# Side-chain replacements in a minibinder for sirohydrochlorin cobaltochelatase

The target is sirohydrochlorin cobaltochelatase.

Target sequence: MSDVIVLAMHGAPPTDFPPQEIGELFMLHMRLEHVAGPERAALEGRFAALDARVRAWPRTPQNDPFNAGSLDLAAHLERLTGLPVIVGFNEFCAPSLDEALDRAAATSADRVVVVTPMVTRGGEHSEIDIPAAIRRAGERHPQTAFVYAWPYGIGAVAHFLAGQVRLATTASLSTKTLE

Starting binder: NSEFIEDAELLQEFDLGDGLYLALYRRDGRPIFVFRDDEDPFKISREKFMELLRLFGLADEIEVVERAQ

Backbone model:
């Protein structure tokens, strides 16, 4: 059984992209969620062109620390699992989640496992966007098994966070200076 | 559709240029964060509102917005 991991991230806009165009991208997105009728195709075209430019914009740790952090998490996950990890971004960054899932399927892996850093339930990204992308990928790649390894056991998440609290609250403890 | 801000009090408006605006309203004691152009207002999260303020170089206004809500 060969597995490939897709790490599904939100994405962030690069800080050096023109802010007016990021504002326009967000406005087009909002409008497309509410518009129907003959004007939709033109709006879709404008959105797609601008989205592609933002996603293709070069990323550095300075202009996109979220992207740098995503790649760092992927590298750690790859080392821990021994499995290849492909990062996919919902917004702003390349590759898109759809593209990442296509790349994972193209590796001839038996199974593509999707994970996300969203540790709690109820969010639109984890509950709607990721499952929709997985469904689309399954339609494009009917021979590939896609597994969404989410939601996580909340007890396990809580144990991890409790450990972080202990580290933070005991890290300041030092040997008392005796007088 | 602007029904969600009907009868709401406009507290602050920020002109972002090129026909884009951020607006803070209050209705029934609660803040409403709005991203809009000349035609349509869209309700957005507080977090997105603050992100847009920072993106457009209006980070100094975050304190004003926090006091207004």
């Amino acid at each position: 059984m060969s597995d490939v991991i897709v790490l599904a991230m939100h994405g962030a806009p690069p800080t050096d992209f023109p802010p007016q165009e990021i504002g326009e991208l967000f406005m087009l997105h909002m409008r497309l969620e509410h518009v129907a009728g003959p004007e939709r195709a033109a709006l879709e075209g404008r959105f797609a062109a601008l989205d592609a430019r933002v996603r293709a914009w070069p990323r550095t740790p300075q202009n996109d620390p979220f992207n740098a952090g995503s790649l760092d998490l992927a590298a750690h996950l790859e080392r821990l699992t021994g499995l290849p990890v492909i990062v996919g971004f919902n917004e702003f960054c390349a590759p898109s989640l759809d593209e990442a899932l296509d790349r994972a399927a193209a590796t001839s892996a038996d199974r593509v496992v999707v994970v996300t850093p969203m540790v709690t339930r109820g969010g639109e990204h984890s509950e709607i966007d990721i499952p929709a992308a997985i469904r689309r990928a399954g339609e494009r790649h009917p021979q590939t098994a896609f597994v969404y390894a989410w939601p996580y056991g909340i007890g396990a998440v809580a144990h991890f966070l409790a450990g972080q609290v202990r580290l933070a609250t005991t890290a300041s403890l030092s040997t008392k200076t005796l007088e | 559709n602007s029904e969600f801000i009907e009868d709401a009090e406009l507290l602050q408006e920020f002109d972002l240029g090129d026909g884009l605006y951020l607006a803070l309203y209050r209705r029934d004691g609660r803040p409403i964060f709005v991203f809009r152009d000349d035609e349509d207002p869209f309700k957005i999260s507080r977090e997105k509102f603050m992100e847009l303020l920072r993106l457009f170089g209006l980070a100094d206004e975050i304190e004003v917005v926090e006091r207004a809500q």

All structures and binding effects described here are computed, and none has been measured.

## 1. What does F35->L + K48->R do to the starting binder?

The pair is expected to help. On the binder's third strand, L35 keeps phenylalanine's contacts with target F26 and M27 but leaves G23. On the binder's first helix, R48 lies against target F26, as lysine does, and adds a salt bridge to target E91. Nearby, binder E51 gains contact with target P13, and binder L55 with P13 and T15.

The bridge may contribute, but neither replacement is tested alone. Both are carried forward, and this design becomes the parent, the best so far and the basis for comparison.

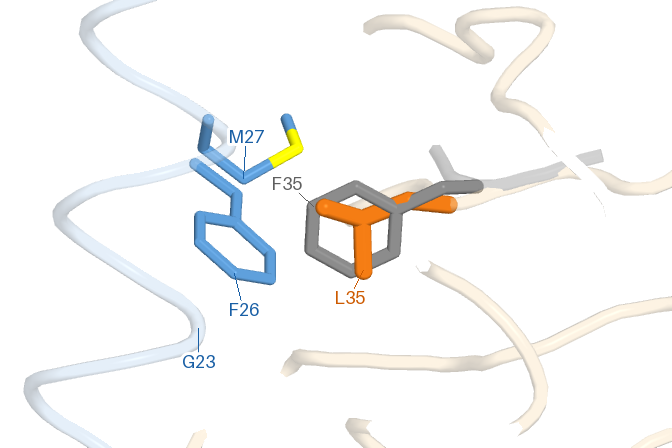
F35->L beside target G23, F26 and M27, with the old side chain gray, the new one orange and target residues blue. Dashes in these pictures mark polar contacts in a single prediction; the text follows the consensus of the predictions, so the two can differ.

## 2. Does L55->I make a difference?

Predicted affinity is essentially unchanged. At this binder helix position, isoleucine keeps target P13 and I22 and trades T15 for P19, while binder D18 settles against target Q20. The similarly sized nonpolar side chains seem to serve equally well, and the parent keeps L55.

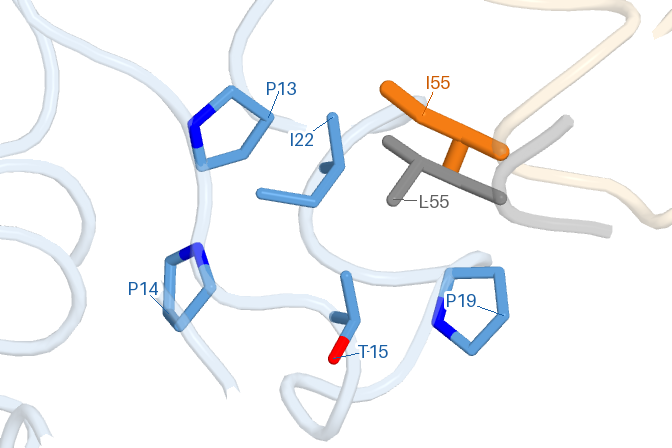
L55->I among target P13, P14, T15, P19 and I22.

## 3. What happens with R48->M?

Predicted affinity decreases sharply. Methionine still rests on target F26 but, being uncharged, cannot form arginine's salt bridge with E91. This suggests that covering the aromatic ring is only part of the position's job.

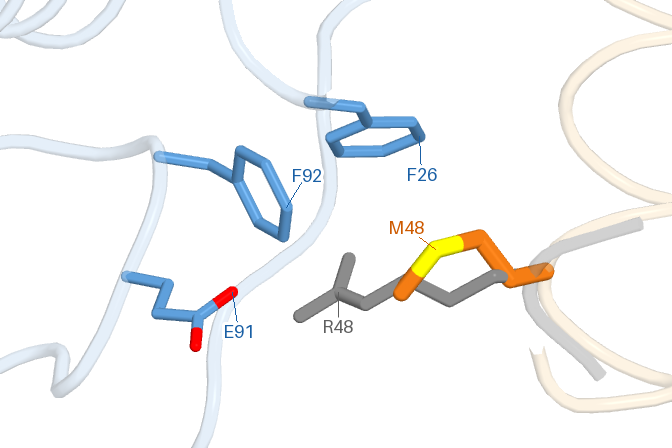
R48->M with target F26, E91 and F92.

## 4. How does F56->Y fare?

It is computed to be unfavorable. Binder F56, in the helix, touches target P19 and Q20. Tyrosine retains both, reaches G23 and hydrogen-bonds to the backbone of P19 and G23, while binder L55 loses target T15. The new bonds may not repay the cost of taking a hydroxyl out of water and fitting it against the target helix.

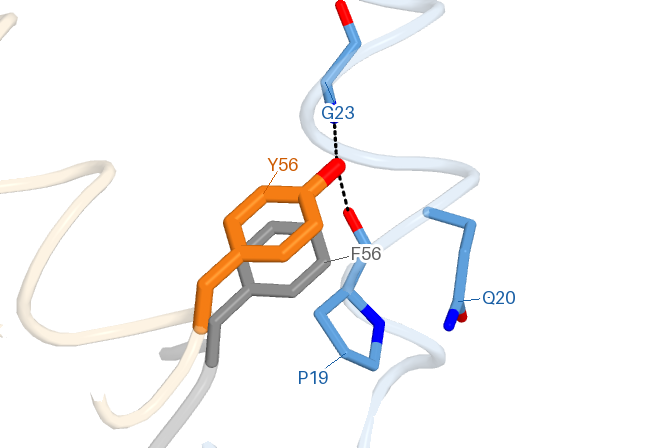
F56->Y next to target P19, Q20 and G23.

## 5. What is the effect of R48->I?

The replacement is expected to hurt badly. Isoleucine preserves the contact with target F26 and gives up the bridge to E91. As with methionine, the missing positive charge is a likely cause.

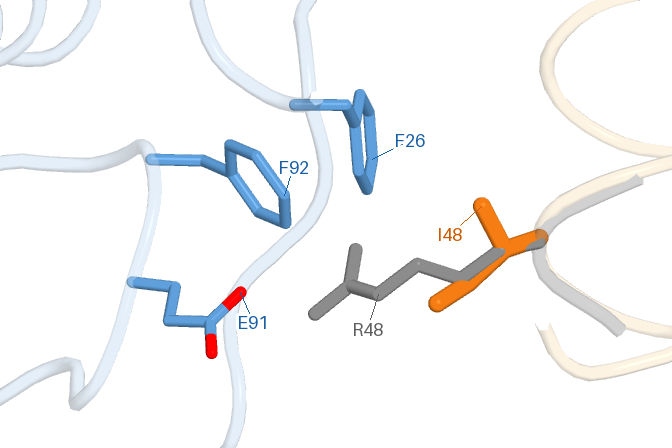
R48->I near target F26, E91 and F92.

## 6. What follows from L20->Y?

A large decrease in affinity is predicted. On the binder's second strand, L20 meets target G23 and M27. Tyrosine keeps these and adds E24, but binder L55 loses target I22. Target G23 has no side chain and so allows a close approach, which a bulky ring may disturb.

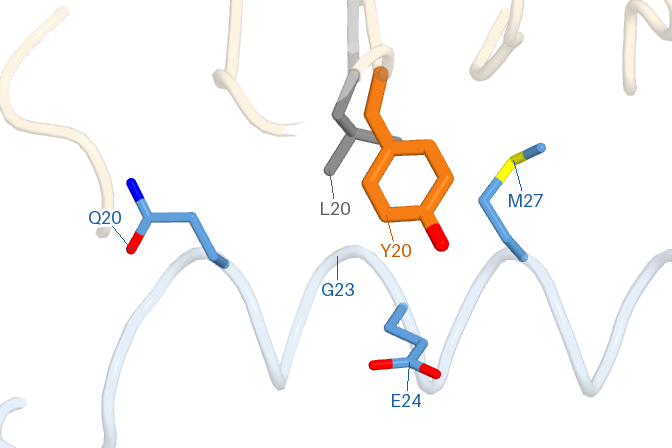
L20->Y alongside target Q20, G23, E24 and M27.

## 7. How does G17->R compare with the parent?

It is computed to be strongly unfavorable. Binder G17, on the first strand, has no lasting contact with the target, and arginine only grazes target Q20. The contacts do not explain so large an effect.

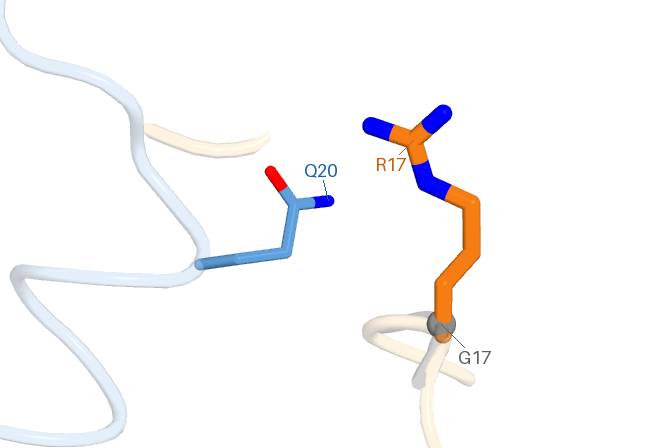
G17->R with target Q20.

## 8. What comes of L55->I + E61->K?

The combination is computed to be about neutral, so the parent stays. Binder I55 keeps target I22 and picks up P19 in place of P13 and T15. Binder position 61, in a loop, makes no persistent target contact with either charge, which may be why the reversal is tolerated.

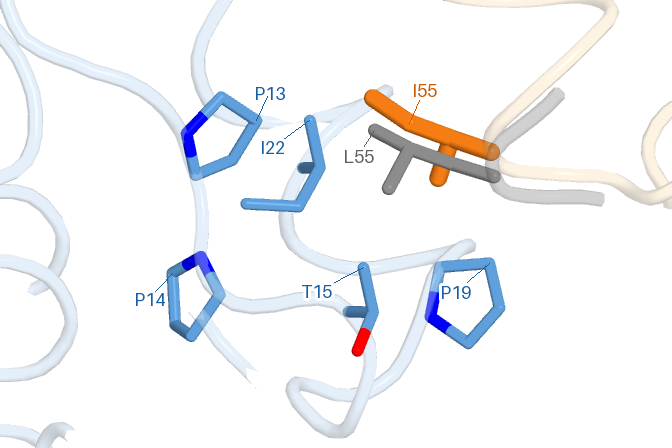
L55->I beside target P13, P14, T15, P19 and I22.

## 9. What does R48->Y change?

Predicted affinity decreases steeply. Tyrosine stays against target F26 and exchanges the salt bridge to E91 for a hydrogen bond, while binder L55 loses target I22. A neutral hydrogen bond appears to be a poor substitute for the charge pair.

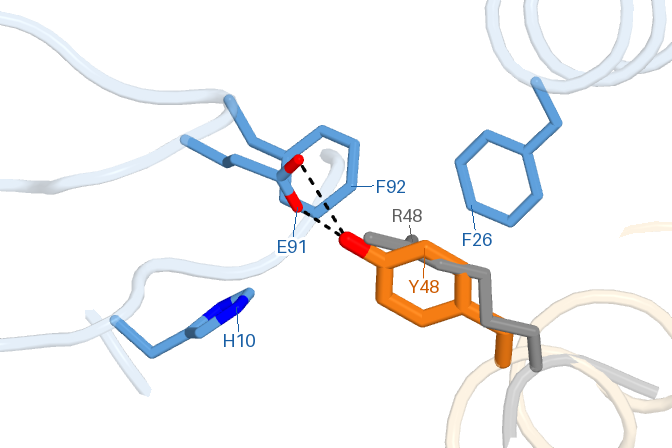
R48->Y among target H10, F26, E91 and F92.

## 10. And G17->T?

This design is expected to hurt binding considerably. Unlike glycine, threonine sits against target Q20, but binder D37, E51 and L55 lose their respective contacts with target M27, P13 and T15. Since arginine also fares poorly, the strand may need a backbone shape or a tight clearance that glycine allows.

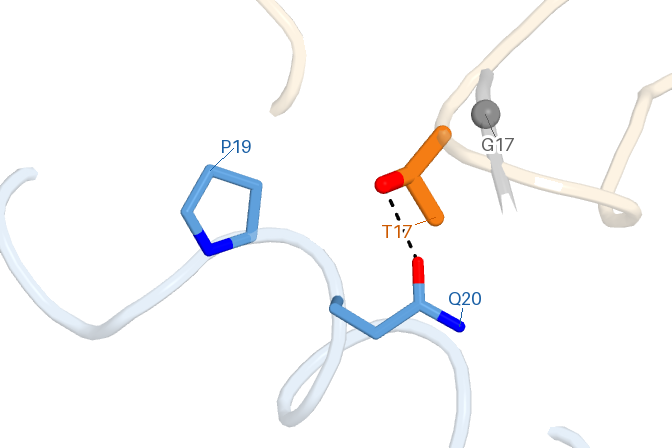
G17->T near target P19 and Q20.

## 11. How does D18->N + R48->W turn out?

Together they are computed to be unfavorable. In a binder loop, N18 turns aspartate's glancing touch on target Q20 into close contact and a hydrogen bond. Binder W48 keeps target F26 and reaches P13 and F92 but forfeits the E91 bridge, and binder L55 loses target P13 and I22.

The setback is smaller than with the other R48 replacements. Either the Q20 bond or tryptophan's broad surface could soften it, and this design cannot separate them.

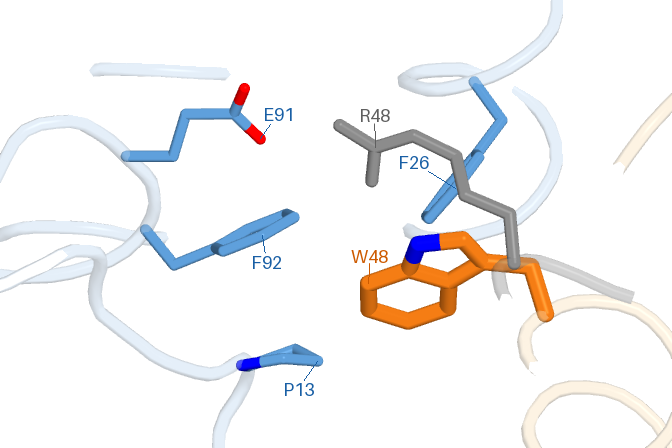
R48->W with target P13, F26, E91 and F92.

## 12. What does L20->F do?

Predicted affinity decreases by a wide margin. Like tyrosine, phenylalanine adds target E24 to leucine's contacts with G23 and M27. It has no hydroxyl, so the ring's size or shape is the more likely problem in both designs.

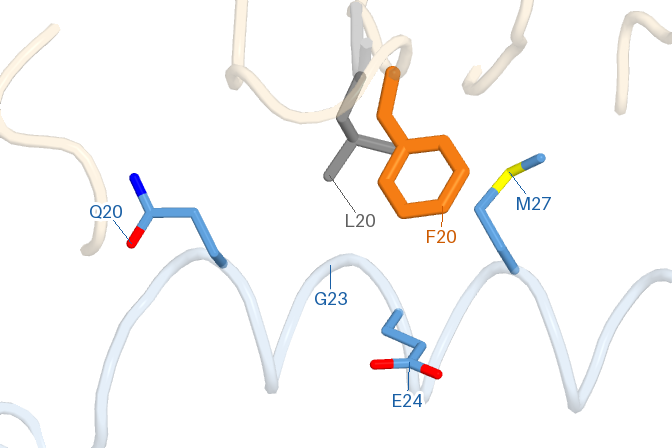
L20->F beside target Q20, G23, E24 and M27.

## 13. What about L55->W + F56->Y?

The pair is expected to hurt greatly. In the parent, binder L55 touches target P13, T15 and I22, and binder F56 touches P19 and Q20. The modelled placement of the new design is too uncertain for its contacts to be read. Enlarging adjacent helix residues could cause crowding, but that is conjecture.

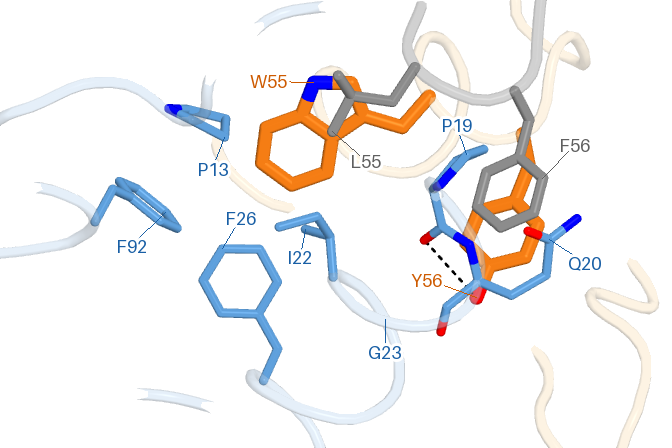
L55->W + F56->Y with target P13, P19, Q20, I22, G23, F26 and F92.

## 14. How does E51->M fare?

Predicted affinity increases greatly. Binder E51, on the helix, touches only target P13. Methionine keeps that contact and extends to F26 and F92, while binder L52 gains target I22. A flexible, nonpolar side chain probably suits this patch of proline and aromatic rings much better than a carboxylate, which is costly to bury. This design becomes the parent.

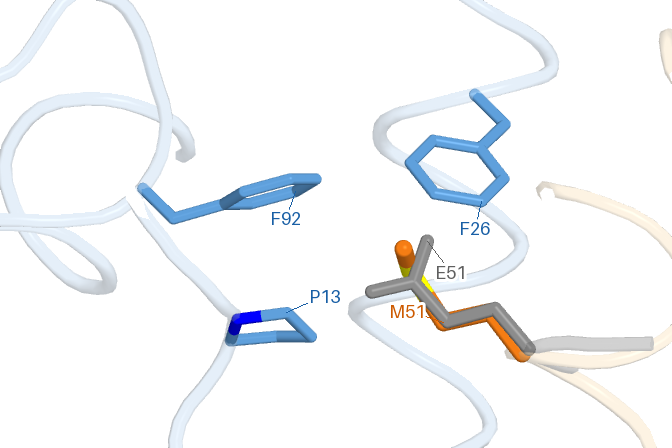
E51->M next to target P13, F26 and F92.

## 15. What results from E39->H + M51->R?

The result is computed to be highly unfavorable. Binder E39, in a loop, forms a salt bridge with target R31, whereas histidine makes no stable contact. Binder R51 retains target P13 but loses F26 and F92, and binder L55 loses target T15. Both the broken bridge and the lost aromatic contacts could matter, in unknown shares.

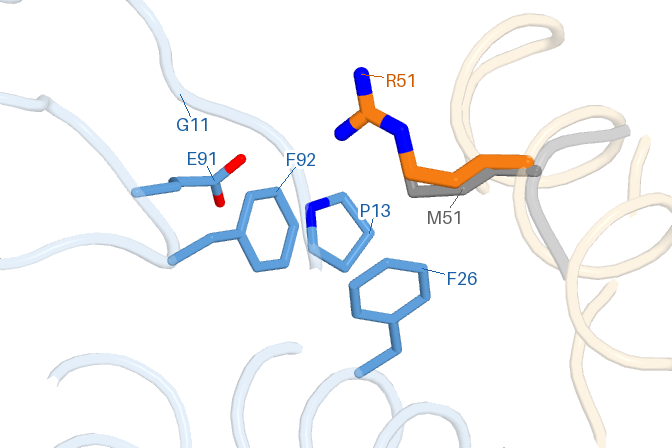
M51->R among target G11, P13, F26, E91 and F92.

## 16. What is the effect of I44->V?

Little change in affinity is predicted, and the parent is retained. Binder I44 reaches target M30 from a loop, while the shorter valine has no consistent contact. The loss seems to cost little, perhaps because binder F42 also covers M30.

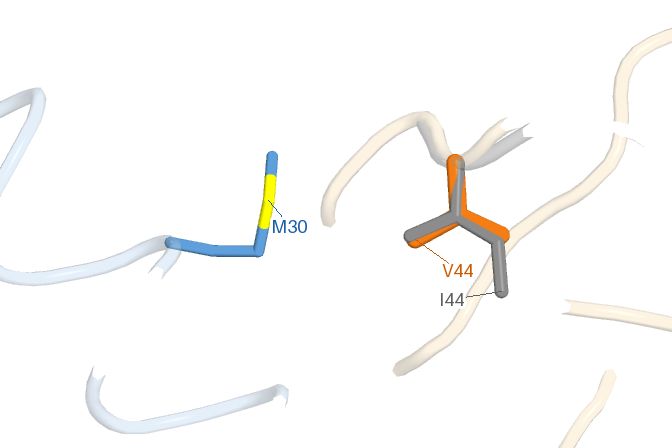
I44->V with target M30.

## 17. What happens with M51->D?

It is expected to hurt severely. Aspartate holds none of methionine's contacts with target P13, F26 and F92, and binder L52 loses target I22. Short and charged, it appears to lack both the reach and the nonpolar surface that this patch favors.

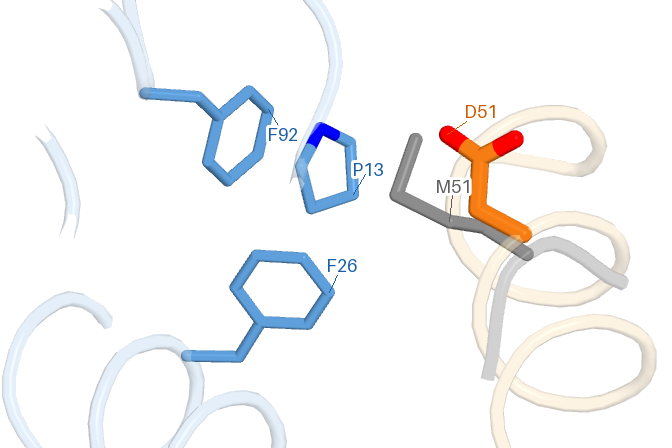
M51->D near target P13, F26 and F92.

## What does this target want from a binder?

The best overall is design 14, which carries F35->L + K48->R + E51->M. Its predicted affinity is far above that of the starting binder, and its interface is modelled with confidence.

Final binder: NSEFIEDAELLQEFDLGDGLYLALYRRDGRPIFVLRDDEDPFKISRERFMMLLRLFGLADEIEVVERAQ

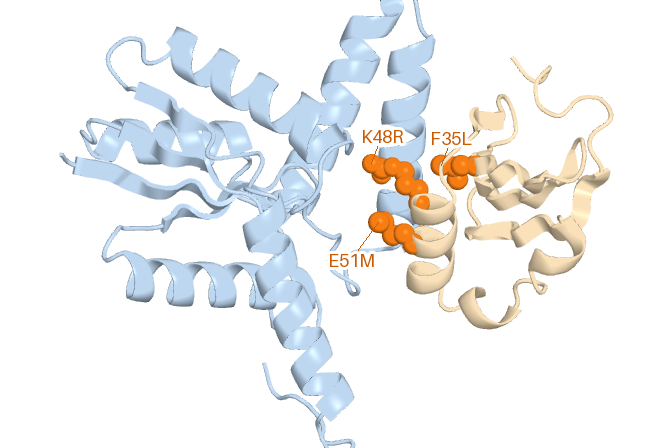
The whole final complex, with the target pale blue, the binder pale orange and the side chains from F35->L + K48->R + E51->M as orange spheres.

The predictions favor nonpolar cover along the target helix from P19 to H34. Binder L20, L35 and F42 supply it from the strands, converging on target M27, while binder L52, L55 and F56 cover target P19, I22 and F26. Polar contacts accompany this surface: the backbone of binder L16 hydrogen-bonds to target Q20, and binder D37, E39 and D40 pair with target R31, though none of these polar contacts is tested in isolation.

The clearest preferences are on the binder helix. Position 48 favors arginine, which can both lie on target F26 and pair with E91. Position 51 favors a long nonpolar side chain, here methionine, spanning target P13, F26 and F92. There is some latitude elsewhere, with leucine or isoleucine at binder position 55 and isoleucine or valine at 44.

In the binder, the predictions argue against uncharged residues at 48, charged residues at 51, aromatic rings at 20, tyrosine at 56, and arginine or threonine in place of G17. Several of these add contacts or hydrogen bonds and still lower predicted affinity, so each new contact is best weighed against what it displaces.